# Mutations in a minibinder against an EAL and modified HD-GYP domain protein

The target is the EAL and modified HD-GYP domain-containing signal transduction protein from Anaerobranca californiensis, possibly a single domain of it.

Target sequence: MMEELSKVEPDFDKLEEIIQSDIGLTYRFLKLANSAFFAARQELKSVKQGLVRLGIVEIKKWMFLMLLIGVKTKENNELIKNSLIRGKMMELLAKEQRLFDPINYFLTGMFSAIDVLLNKPMEEILEDLSLDPEVKKALVGSHNKLREHLDFVLDYENLNFGKIENSPLLKEIGKGKVVKSYLKAIEWSKILEDI

Starting binder sequence: DDDDDDDDDDEELAKILKKILEMLIQYGKKIAKKRGNDDFLRQLDRLEKAAKDETDPESLLWYIAAFAAAFLKSLSSQ

This is the structural model for those sequences.
């Protein structure tokens, strides 16, 4: 699955085969596909390549989401839920700023506590994941745009207002849009309650 | 005028939001004490101090959403 996702244009028939080889993965994929979560559209041939790329982005989000759900236990359910909300909030903040590759912000937030979830060093876990190098850098603490957003959201969650009151992100977006992004992330996470 | 009317609406909204935030903080402190979550209790003390003299409705909503985020995170730290 991860090897196919690292390709520029994954083979959808191969991804379907991989999903169908595992009954639990098939069930979770179909359940998410039947939700309001998907907004993918297939239209005119002249726009097919653009729509395929948009579809690939959503499929990648689904595949990584399924990996995270696969480690869910009764004891870690709240940490997974918080990681999903964090990832969605970061994606929405990146979209509001019109930043490149909002999926990388989603993935950075979603995997931000994977070391705690698996009780392993972050660096060890990331060796097995086919993530964008900038996402991997952010997750291990290296300073970049992704880490800046992760630290902002973490500080907000920890009520560390002194650390973020002068942040360039807050000055650009404003408190109102940050609140709106958080509320949208919460609403989005409710779609996953039955998973 | 219209500006005066808008100021009165914002002032009334801020009073309501301030009261909601104060109730949420006291509830959160009660839960934090019951669970022995000293980190969350310190976070709520910071929030209470930060919001003490706040009168802007948008800033009060910012604090209320921050409380919700912190509260949800405190549940994952059990």
């Amino acid at each position: 699955m991860m090897e196919e996702l690292s390709k520029v244009e994954p083979d959808f028939d191969k991804l379907e085969e991989i999903i169908q080889s595992d009954i639990g993965l098939t069930y979770r994929f179909l359940k998410l596909a039947n939700s309001a979560f998907f907004a993918a559209r297939q239209e005119l041939k002249s726009v097919k390549q653009g729509l395929v790329r948009l579809g690939i982005v959503e499929i990648k989000k689904w595949m990584f989401l399924m990996l995270l759900i696969g480690v869910k236990t009764k004891e870690n359910n709240e940490l997974i839920k918080n990681s999903l909300i964090r990832g969605k909030m970061m994606e929405l903040l990146a979209k509001e700023q019109r930043l490149f590759d909002p999926i990388n912000y989603f993935l950075t937030g979603m995997f931000s506590a994977i070391d705690v979830l698996l009780n392993k060093p972050m660096e060890e876990i990331l060796e097995d994941l086919s993530l964008d190098p900038e996402v991997k850098k952010a997750l291990v603490g290296s300073h970049n745009k992704l880490r800046e957003h992760l630290d902002f959201v973490l500080d907000y969650e920890n009520l560390n207002f002194g650390k973020i009151e002068n942040s360039p992100l807050l000055k650009e977006i404003g408190k109102g849009k940050v609140v709106k992004s958080y509320l949208k992330a919460i609403e989005w996470s409710k779609i996953l309650e039955d998973i | 005028d219209d500006d005066d009317d808008d100021d009165d609406d914002d002032e009334e909204l801020a009073k309501i939001l301030k009261k909601i935030l104060e109730m949420l903080i006291q509830y959160g402190k009660k839960i934090a004490k019951k669970r022995g979550n000293d980190d969350f209790l310190r976070q709520l003390d910071r929030l209470e101090k930060a919001a003490k003299d706040e009168t802007d409705p948008e800033s009060l909503l910012w604090y209320i959403a921050a409380f919700a985020a912190a509260f949800l995170k405190s549940l994952s730290s059990q």

All structures and binding outcomes here are computed predictions, and none comes from an experiment.

## Step 1. Ser76Gly

Ser76Gly, in the binder's third helix, leaves the modelled interface about as good as that of the parent (the best design so far, here the starting sequence). Serine rests against target Glu78 and Leu79 and hydrogen-bonds to Asn82, whereas glycine only grazes them. These contacts appear to contribute little, and the parent is kept.

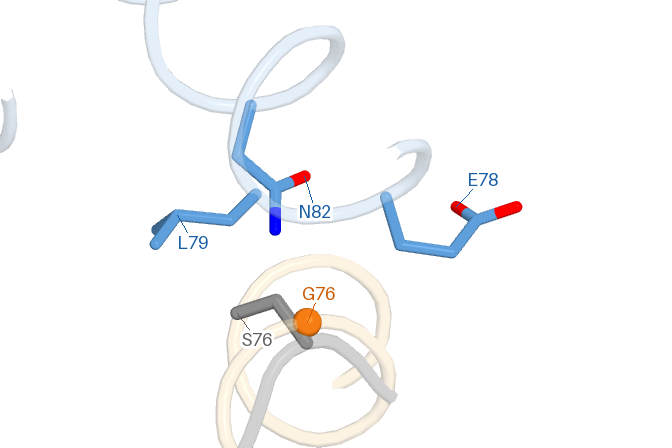
Ser76Gly beside target Glu78, Leu79 and Asn82, with the old side chain in gray, the new one in orange and target residues in blue. Each close-up shows one of several predicted models, with close polar atoms joined by dashes; the text goes by what most predictions agree on, which may be fewer bonds.

## Step 2. Arg46Glu/Ala66Gly/Leu75Met

Arg46Glu/Ala66Gly/Leu75Met is neutral in the prediction, so the parent stays. In helix 2, Glu46 loses the arginine's hydrogen bonds to target Asn160 and the Asn158 backbone, although binder Gln43 gains one to that backbone. Gly66 keeps a backbone hydrogen bond to target Tyr156 but gives up alanine's packing against Tyr156 and Phe161. Met75, like leucine, only brushes target Glu78. The salt bridge from binder Lys73 to target Glu157 also disappears. These losses are either cheap or offset within the set.

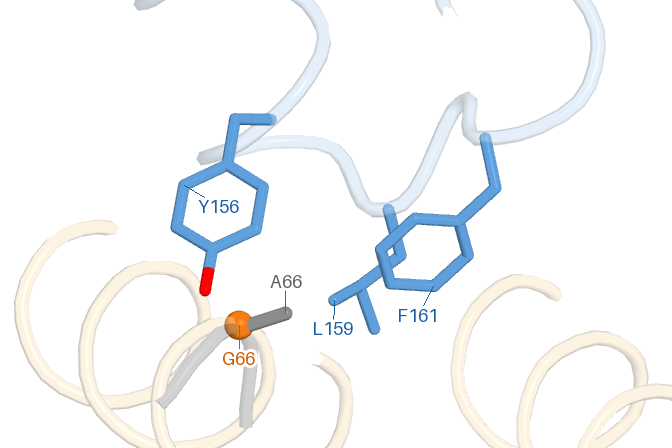
Ala66Gly with target Tyr156, Leu159 and Phe161.

## Step 3. Trp62Phe/Ala65Val/Lys73Arg

With Trp62Phe/Ala65Val/Lys73Arg, the modelled interface deteriorates sharply, and the set is discarded. All three sites lie in helix 3. In the parent, Trp62 occupies a largely hydrophobic pocket formed by target Phe152, Tyr156, Phe161, Ile164, Leu170, Lys175, Val178 and Val179. Ala65 lies against target Val179, and Lys73 bonds to target Glu157 and Asn158. The variant cannot be placed reliably on the target, so its contacts cannot show which mutation is responsible.

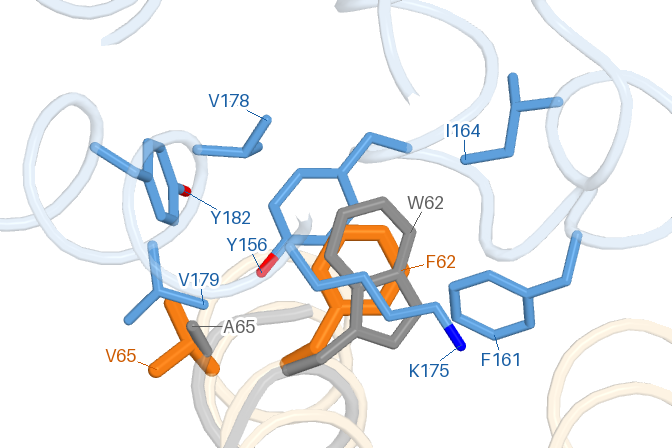
Trp62Phe and Ala65Val among target Tyr156, Phe161, Ile164, Lys175, Val178, Val179 and Tyr182.

## Step 4. Trp62Met/Ala68Trp/Lys73Asn

Trp62Met/Ala68Trp/Lys73Asn comes out far behind in the prediction and is dropped. Its binding mode is too uncertain to interpret. Methionine removes the aromatic ring from the pocket, tryptophan adds bulk where Ala68 just reaches target Tyr182, and asparagine lacks the charge that pairs with target Glu157. Any of these could contribute.

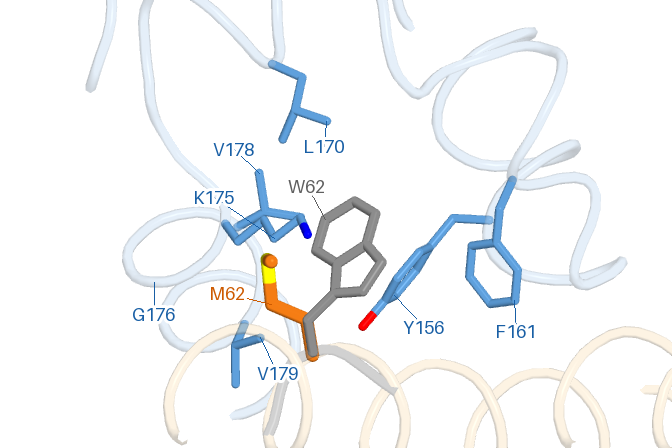
Trp62Met, laid onto the parent's pose, with target Tyr156, Phe161, Leu170, Lys175, Val178 and Val179.

## Step 5. Ala70Gly

Ala70Gly makes no appreciable predicted difference and is not retained. The alanine methyl in helix 3 touches target Leu159, while glycine has only a marginal contact with target Glu157. That methyl seems dispensable.

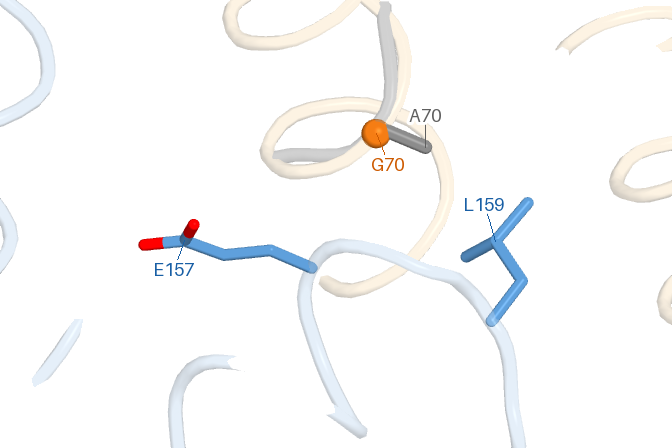
Ala70Gly next to target Glu157 and Leu159.

## Step 6. Ala65Gln

The predicted effect of Ala65Gln is strongly negative, and the parent stands. Alanine sits against target Val179, and with glutamine the binder has no dependable placement. A longer, polar side chain probably cannot fit where the helices meet. Limited room would also disfavor the branched valine of step 3.

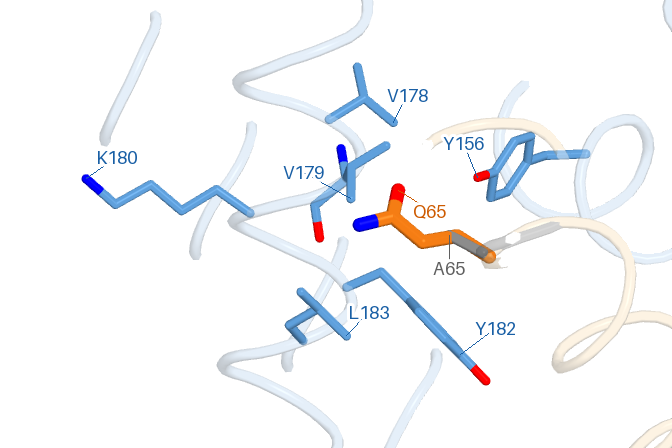
Ala65Gln, laid onto the parent's pose, near target Tyr156, Val178, Val179, Tyr182 and Leu183.

## Step 7. Gln43Ala/Trp62Phe

Gln43Ala/Trp62Phe improves the modelled interface greatly and becomes the parent. Ala43, in helix 2, keeps contact with target Leu159 but releases Asn158. Phe62 no longer reaches target Phe152, yet retains the rest of the pocket and the backbone hydrogen bond to Tyr156. Binder Lys73 loses its salt bridge to target Glu157, and binder Ser76 its hydrogen bond to target Asn82.

The shorter contact list does not explain the gain. Smaller side chains may let the helices seat better, but neither mutation is tested alone. Since Phe62 is accommodated here, suspicion for step 3 shifts toward Ala65Val or Lys73Arg.

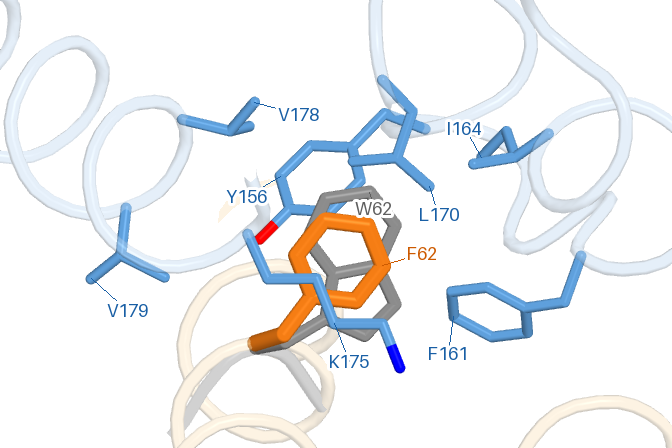
Trp62Phe among target Tyr156, Phe161, Ile164, Leu170, Lys175, Val178 and Val179.

## Step 8. Leu72Arg

Leu72Arg comes out level with the parent in the prediction and is not adopted. Leucine, in helix 3, only skims target Asn82, Ile85, Tyr182 and Ile186. Arginine lays its long side chain against Asn82, Ile85 and Ile186, and a backbone hydrogen bond to Asn82 appears. Additional contact here is not enough for a predicted gain.

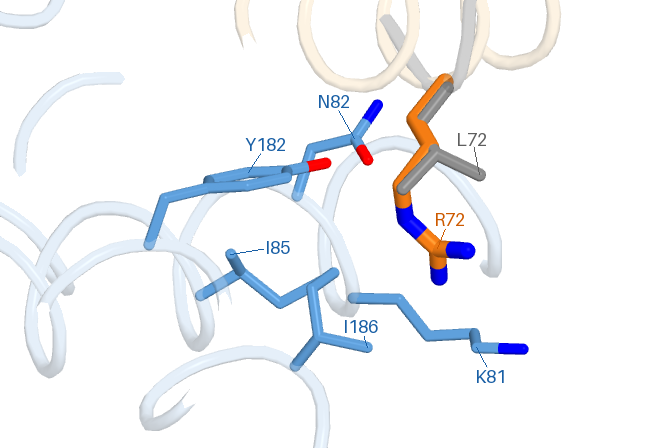
Leu72Arg near target Asn82, Ile85, Tyr182 and Ile186.

## Step 9. Ala66Gly/Ala70Ser/Ser76Ala

For Ala66Gly/Ala70Ser/Ser76Ala the predicted effect is positive, and all three mutations are carried forward. Gly66 again trades away packing against target Tyr156 and Phe161 while keeping its backbone hydrogen bond. Ser70 stays against target Leu159 and adds a hydrogen bond to the Glu157 backbone. Ala76 contacts target Glu78 as well as Leu79, and binder Leu75 also settles against Glu78. A small hydroxyl satisfying an exposed backbone group is a plausible benefit, though its share cannot be separated.

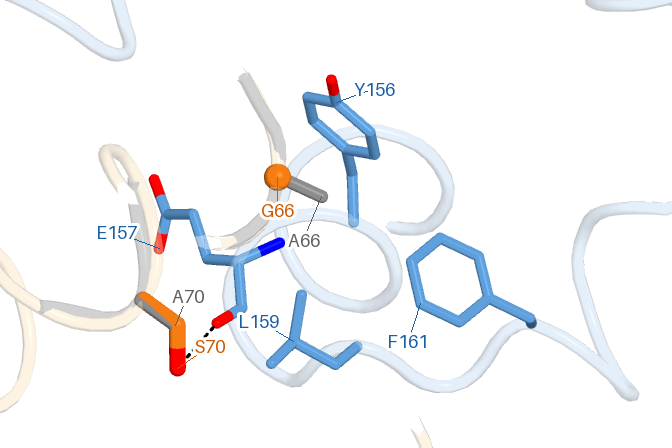
Ala66Gly and Ala70Ser with target Tyr156, Glu157, Leu159 and Phe161.

## Step 10. Ala43Leu/Glu58Asp/Phe62Trp

Ala43Leu/Glu58Asp/Phe62Trp falls far behind in the prediction and is rejected. Leu43 contacts target Asn158 in place of Leu159. In helix 3, the shorter Asp58 hardly reaches target Lys175, losing glutamate's packing against Lys175 and Gly176 and its hydrogen bond to the Gly176 backbone. Trp62 regains target Phe152. The result is consistent with step 7 in favoring smaller residues at binder positions 43 and 62, but the lost reach at 58 could equally be the cause.

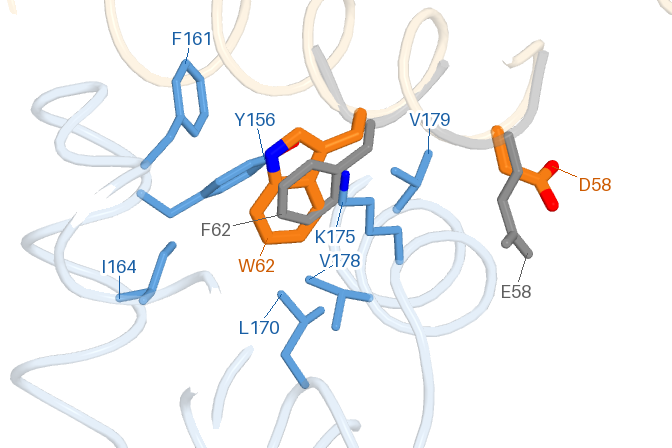
Phe62Trp and Glu58Asp with target Tyr156, Phe161, Ile164, Leu170, Lys175, Val178 and Val179.

## Step 11. Arg35Asn/Ala51Ser/Leu72Arg

With Arg35Asn/Ala51Ser/Leu72Arg the modelled interface improves, making this the new parent. Binder positions 35 (helix 1) and 51 (helix 2) have no persistent contact with the target before or after. Arg72 again lies against target Asn82, Ile85 and Ile186, while binder Glu58 loses its hydrogen bond to target Gly176. Because Leu72Arg alone is neutral in step 8, the gain may depend on the changed background or on indirect effects of the other mutations. The contacts do not settle this.

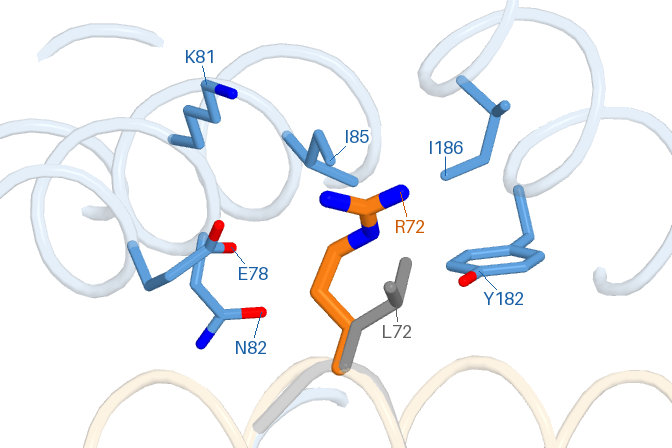
Leu72Arg with target Glu78, Lys81, Asn82, Ile85, Tyr182 and Ile186.

## Step 12. Tyr63Lys

The modelled interface deteriorates with Tyr63Lys, which is not kept. Both side chains contact target Phe161 from helix 3, but a flexible, charged lysine is probably a poorer partner for that ring than tyrosine. Binder Arg46 also loses a hydrogen bond to the target's Leu159 backbone, and binder Glu58 leaves target Gly176, suggesting a small shift in seating.

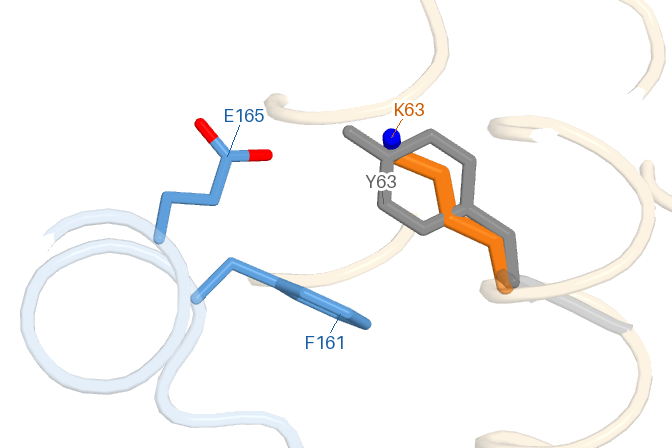
Tyr63Lys beside target Phe161 and Glu165.

## Step 13. Ala68Asp

Ala68Asp comes out ahead in the prediction and joins the parent. Aspartate preserves alanine's packing against target Tyr182 and adds a hydrogen bond to it. Binder Arg72 now hydrogen-bonds to the same tyrosine while leaving target Ile85. A carboxylate suits a tyrosine hydroxyl, and it may also orient the arginine one helical turn away. As the only mutation here, Ala68Asp can be credited with the gain.

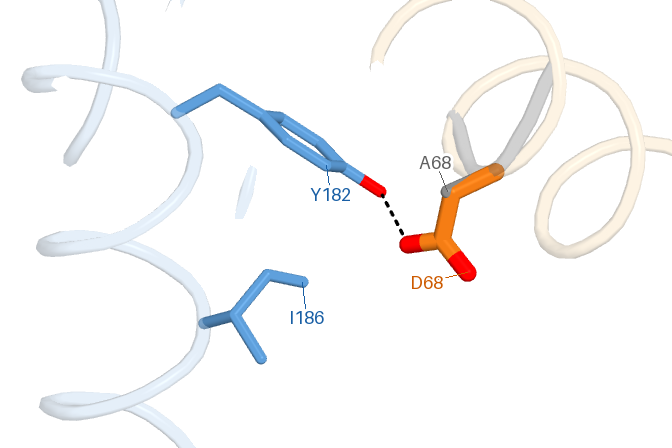
Ala68Asp beside target Tyr182 and Ile186.

## Step 14. Ala43Val/Arg46His/Arg72Ala

Ala43Val/Arg46His/Arg72Ala has a large negative predicted effect and is set aside. Val43 still touches target Leu159, but His46 loses the arginine's hydrogen bonds to target Asn160 and the backbones of Asn158 and Leu159. Ala72 loses target Tyr182 and Ile186 and only grazes Asn82. Contacts from binder Ala50 to target Phe161 and from binder Leu75 to target Glu78 also vanish. Removing both arginines may loosen separate parts of the interface at once, although step 2 tolerates the loss of Arg46 in an earlier background.

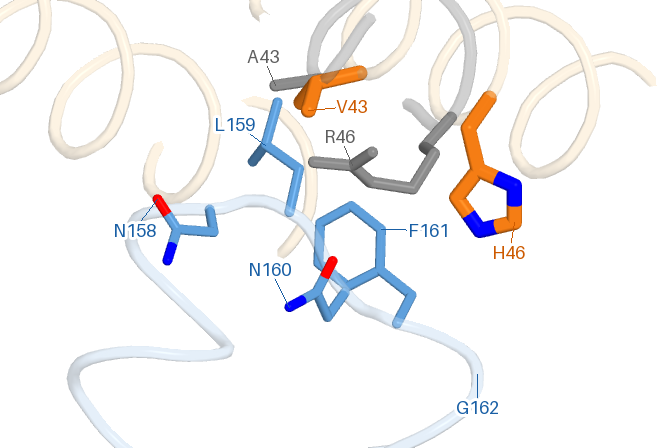
Arg46His and Ala43Val along target Asn158, Leu159, Asn160 and Phe161.

## Step 15. Leu61Ala/Arg72Lys

The prediction is essentially unchanged by Leu61Ala/Arg72Lys, and the parent remains. Binder position 61, in helix 3, is peripheral to target Val179 with either side chain. Lys72 keeps the contact with target Ile186 but not the hydrogen bond to Tyr182. A long, basic side chain may therefore suffice without that bond.

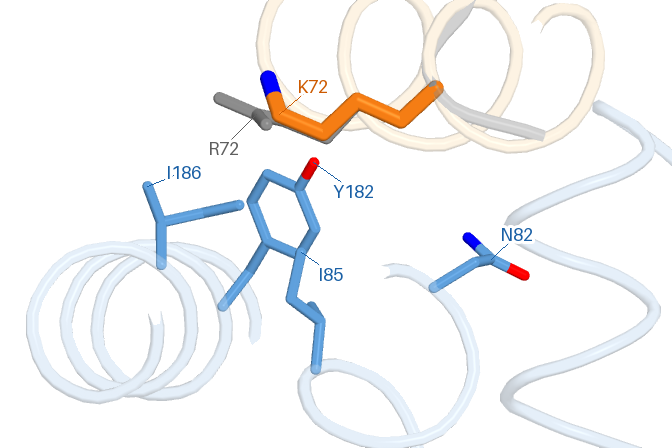
Arg72Lys near target Asn82, Ile85, Tyr182 and Ile186.

## Step 16. Leu61Met/Ser70Pro

Leu61Met/Ser70Pro makes the modelled interface deteriorate severely and is discarded. Met61 stays marginal to target Val179. Pro70 contacts target Leu159 but loses the hydrogen bond to the Glu157 backbone. Further along, binder Ala69, Arg72 and Leu75 lose packing against target Tyr182, Ile186 and Glu78, respectively. Near the start of the helix, binder Glu58 gains a hydrogen bond to target Gly176 and binder Ser59 gains packing against target Lys175. Since glycine, alanine and serine are all tolerated at 70, distortion of the helix by proline is the likeliest explanation, though it is not isolated.

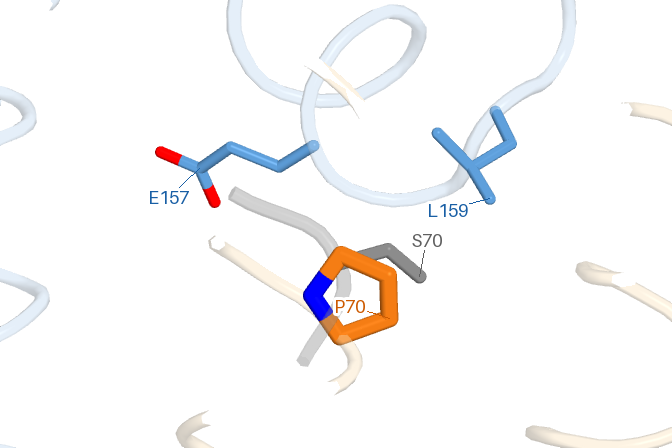
Ser70Pro next to target Glu157 and Leu159.

## Step 17. Glu58Asp/Phe62Leu/Asp68Arg

Glu58Asp/Phe62Leu/Asp68Arg finishes far behind in the prediction, leaving the parent in place. Asp58 keeps target Lys175 but loses Gly176, and Leu62 no longer reaches target Ile164. Arg68 touches target Tyr182 without hydrogen-bonding to it, and binder Arg72 loses its bond there too. Binder Arg46 loses its bond to the target's Leu159 backbone, and binder Ala50 leaves target Phe161.

A new salt bridge from binder Asp56 to target Lys175 and packing of binder Ala69 against target Tyr156 do not compensate, and binder Glu54 approaches the like-charged target Glu165. Poorer pocket filling and disrupted bonding around Tyr182 may both contribute.

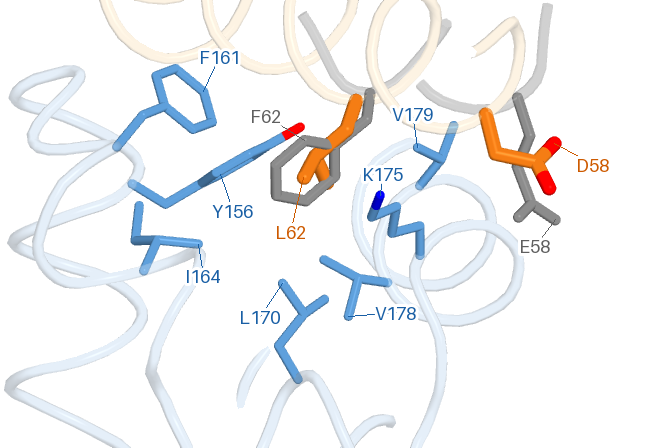
Phe62Leu and Glu58Asp with target Tyr156, Phe161, Ile164, Leu170, Lys175, Val178 and Val179.

## Final design

The best design is that of step 13, which combines the mutations of steps 7, 9, 11 and 13. It comes out far ahead of the starting binder in the prediction, and its interface is modelled with confidence.

Final binder sequence: DDDDDDDDDDEELAKILKKILEMLIQYGKKIAKKNGNDDFLRALDRLEKASKDETDPESLLFYIAGFDASFRKSLASQ

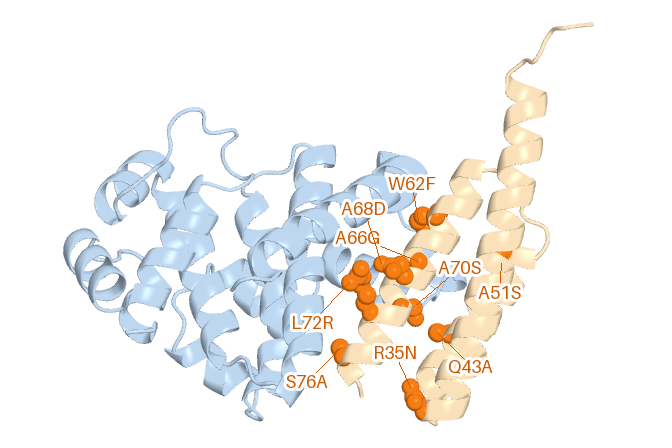
The final complex, with the target in pale blue, the binder in pale orange and side chains that differ from the start as orange spheres.

## What the predictions favor

The predictions favor a binder whose helix 3 places an aromatic residue at 62 in the target pocket around Tyr156, Phe161, Ile164, Leu170, Val178 and Val179. Phenylalanine accompanies the best results, although it is never compared with tryptophan in isolation. Nearby, the binder does well with tyrosine at 63 against target Phe161, glutamate at 58 reaching target Lys175 and Gly176, and small residues where the surfaces meet: alanine at 65, glycine or alanine at 66, and serine at 70.

Target Tyr182 is best served by a hydrogen-bond acceptor, aspartate, at binder position 68, with arginine or lysine at 72 extending to target Ile186. From helix 2, binder Ala43, Leu47 and Ala50 cover target Leu159 and Phe161, while binder Arg46 bonds to the target's Asn158 to Asn160 segment.

The clearest things to avoid in the binder are glutamine at 65, and probably other large residues there, and lysine at 63. Proline at 70, aspartate at 58, non-aromatic residues at 62, replacements of Lys73 and the joint loss of Arg46 and Arg72 appear only in combinations predicted to do poorly, so they warrant caution without being individually implicated.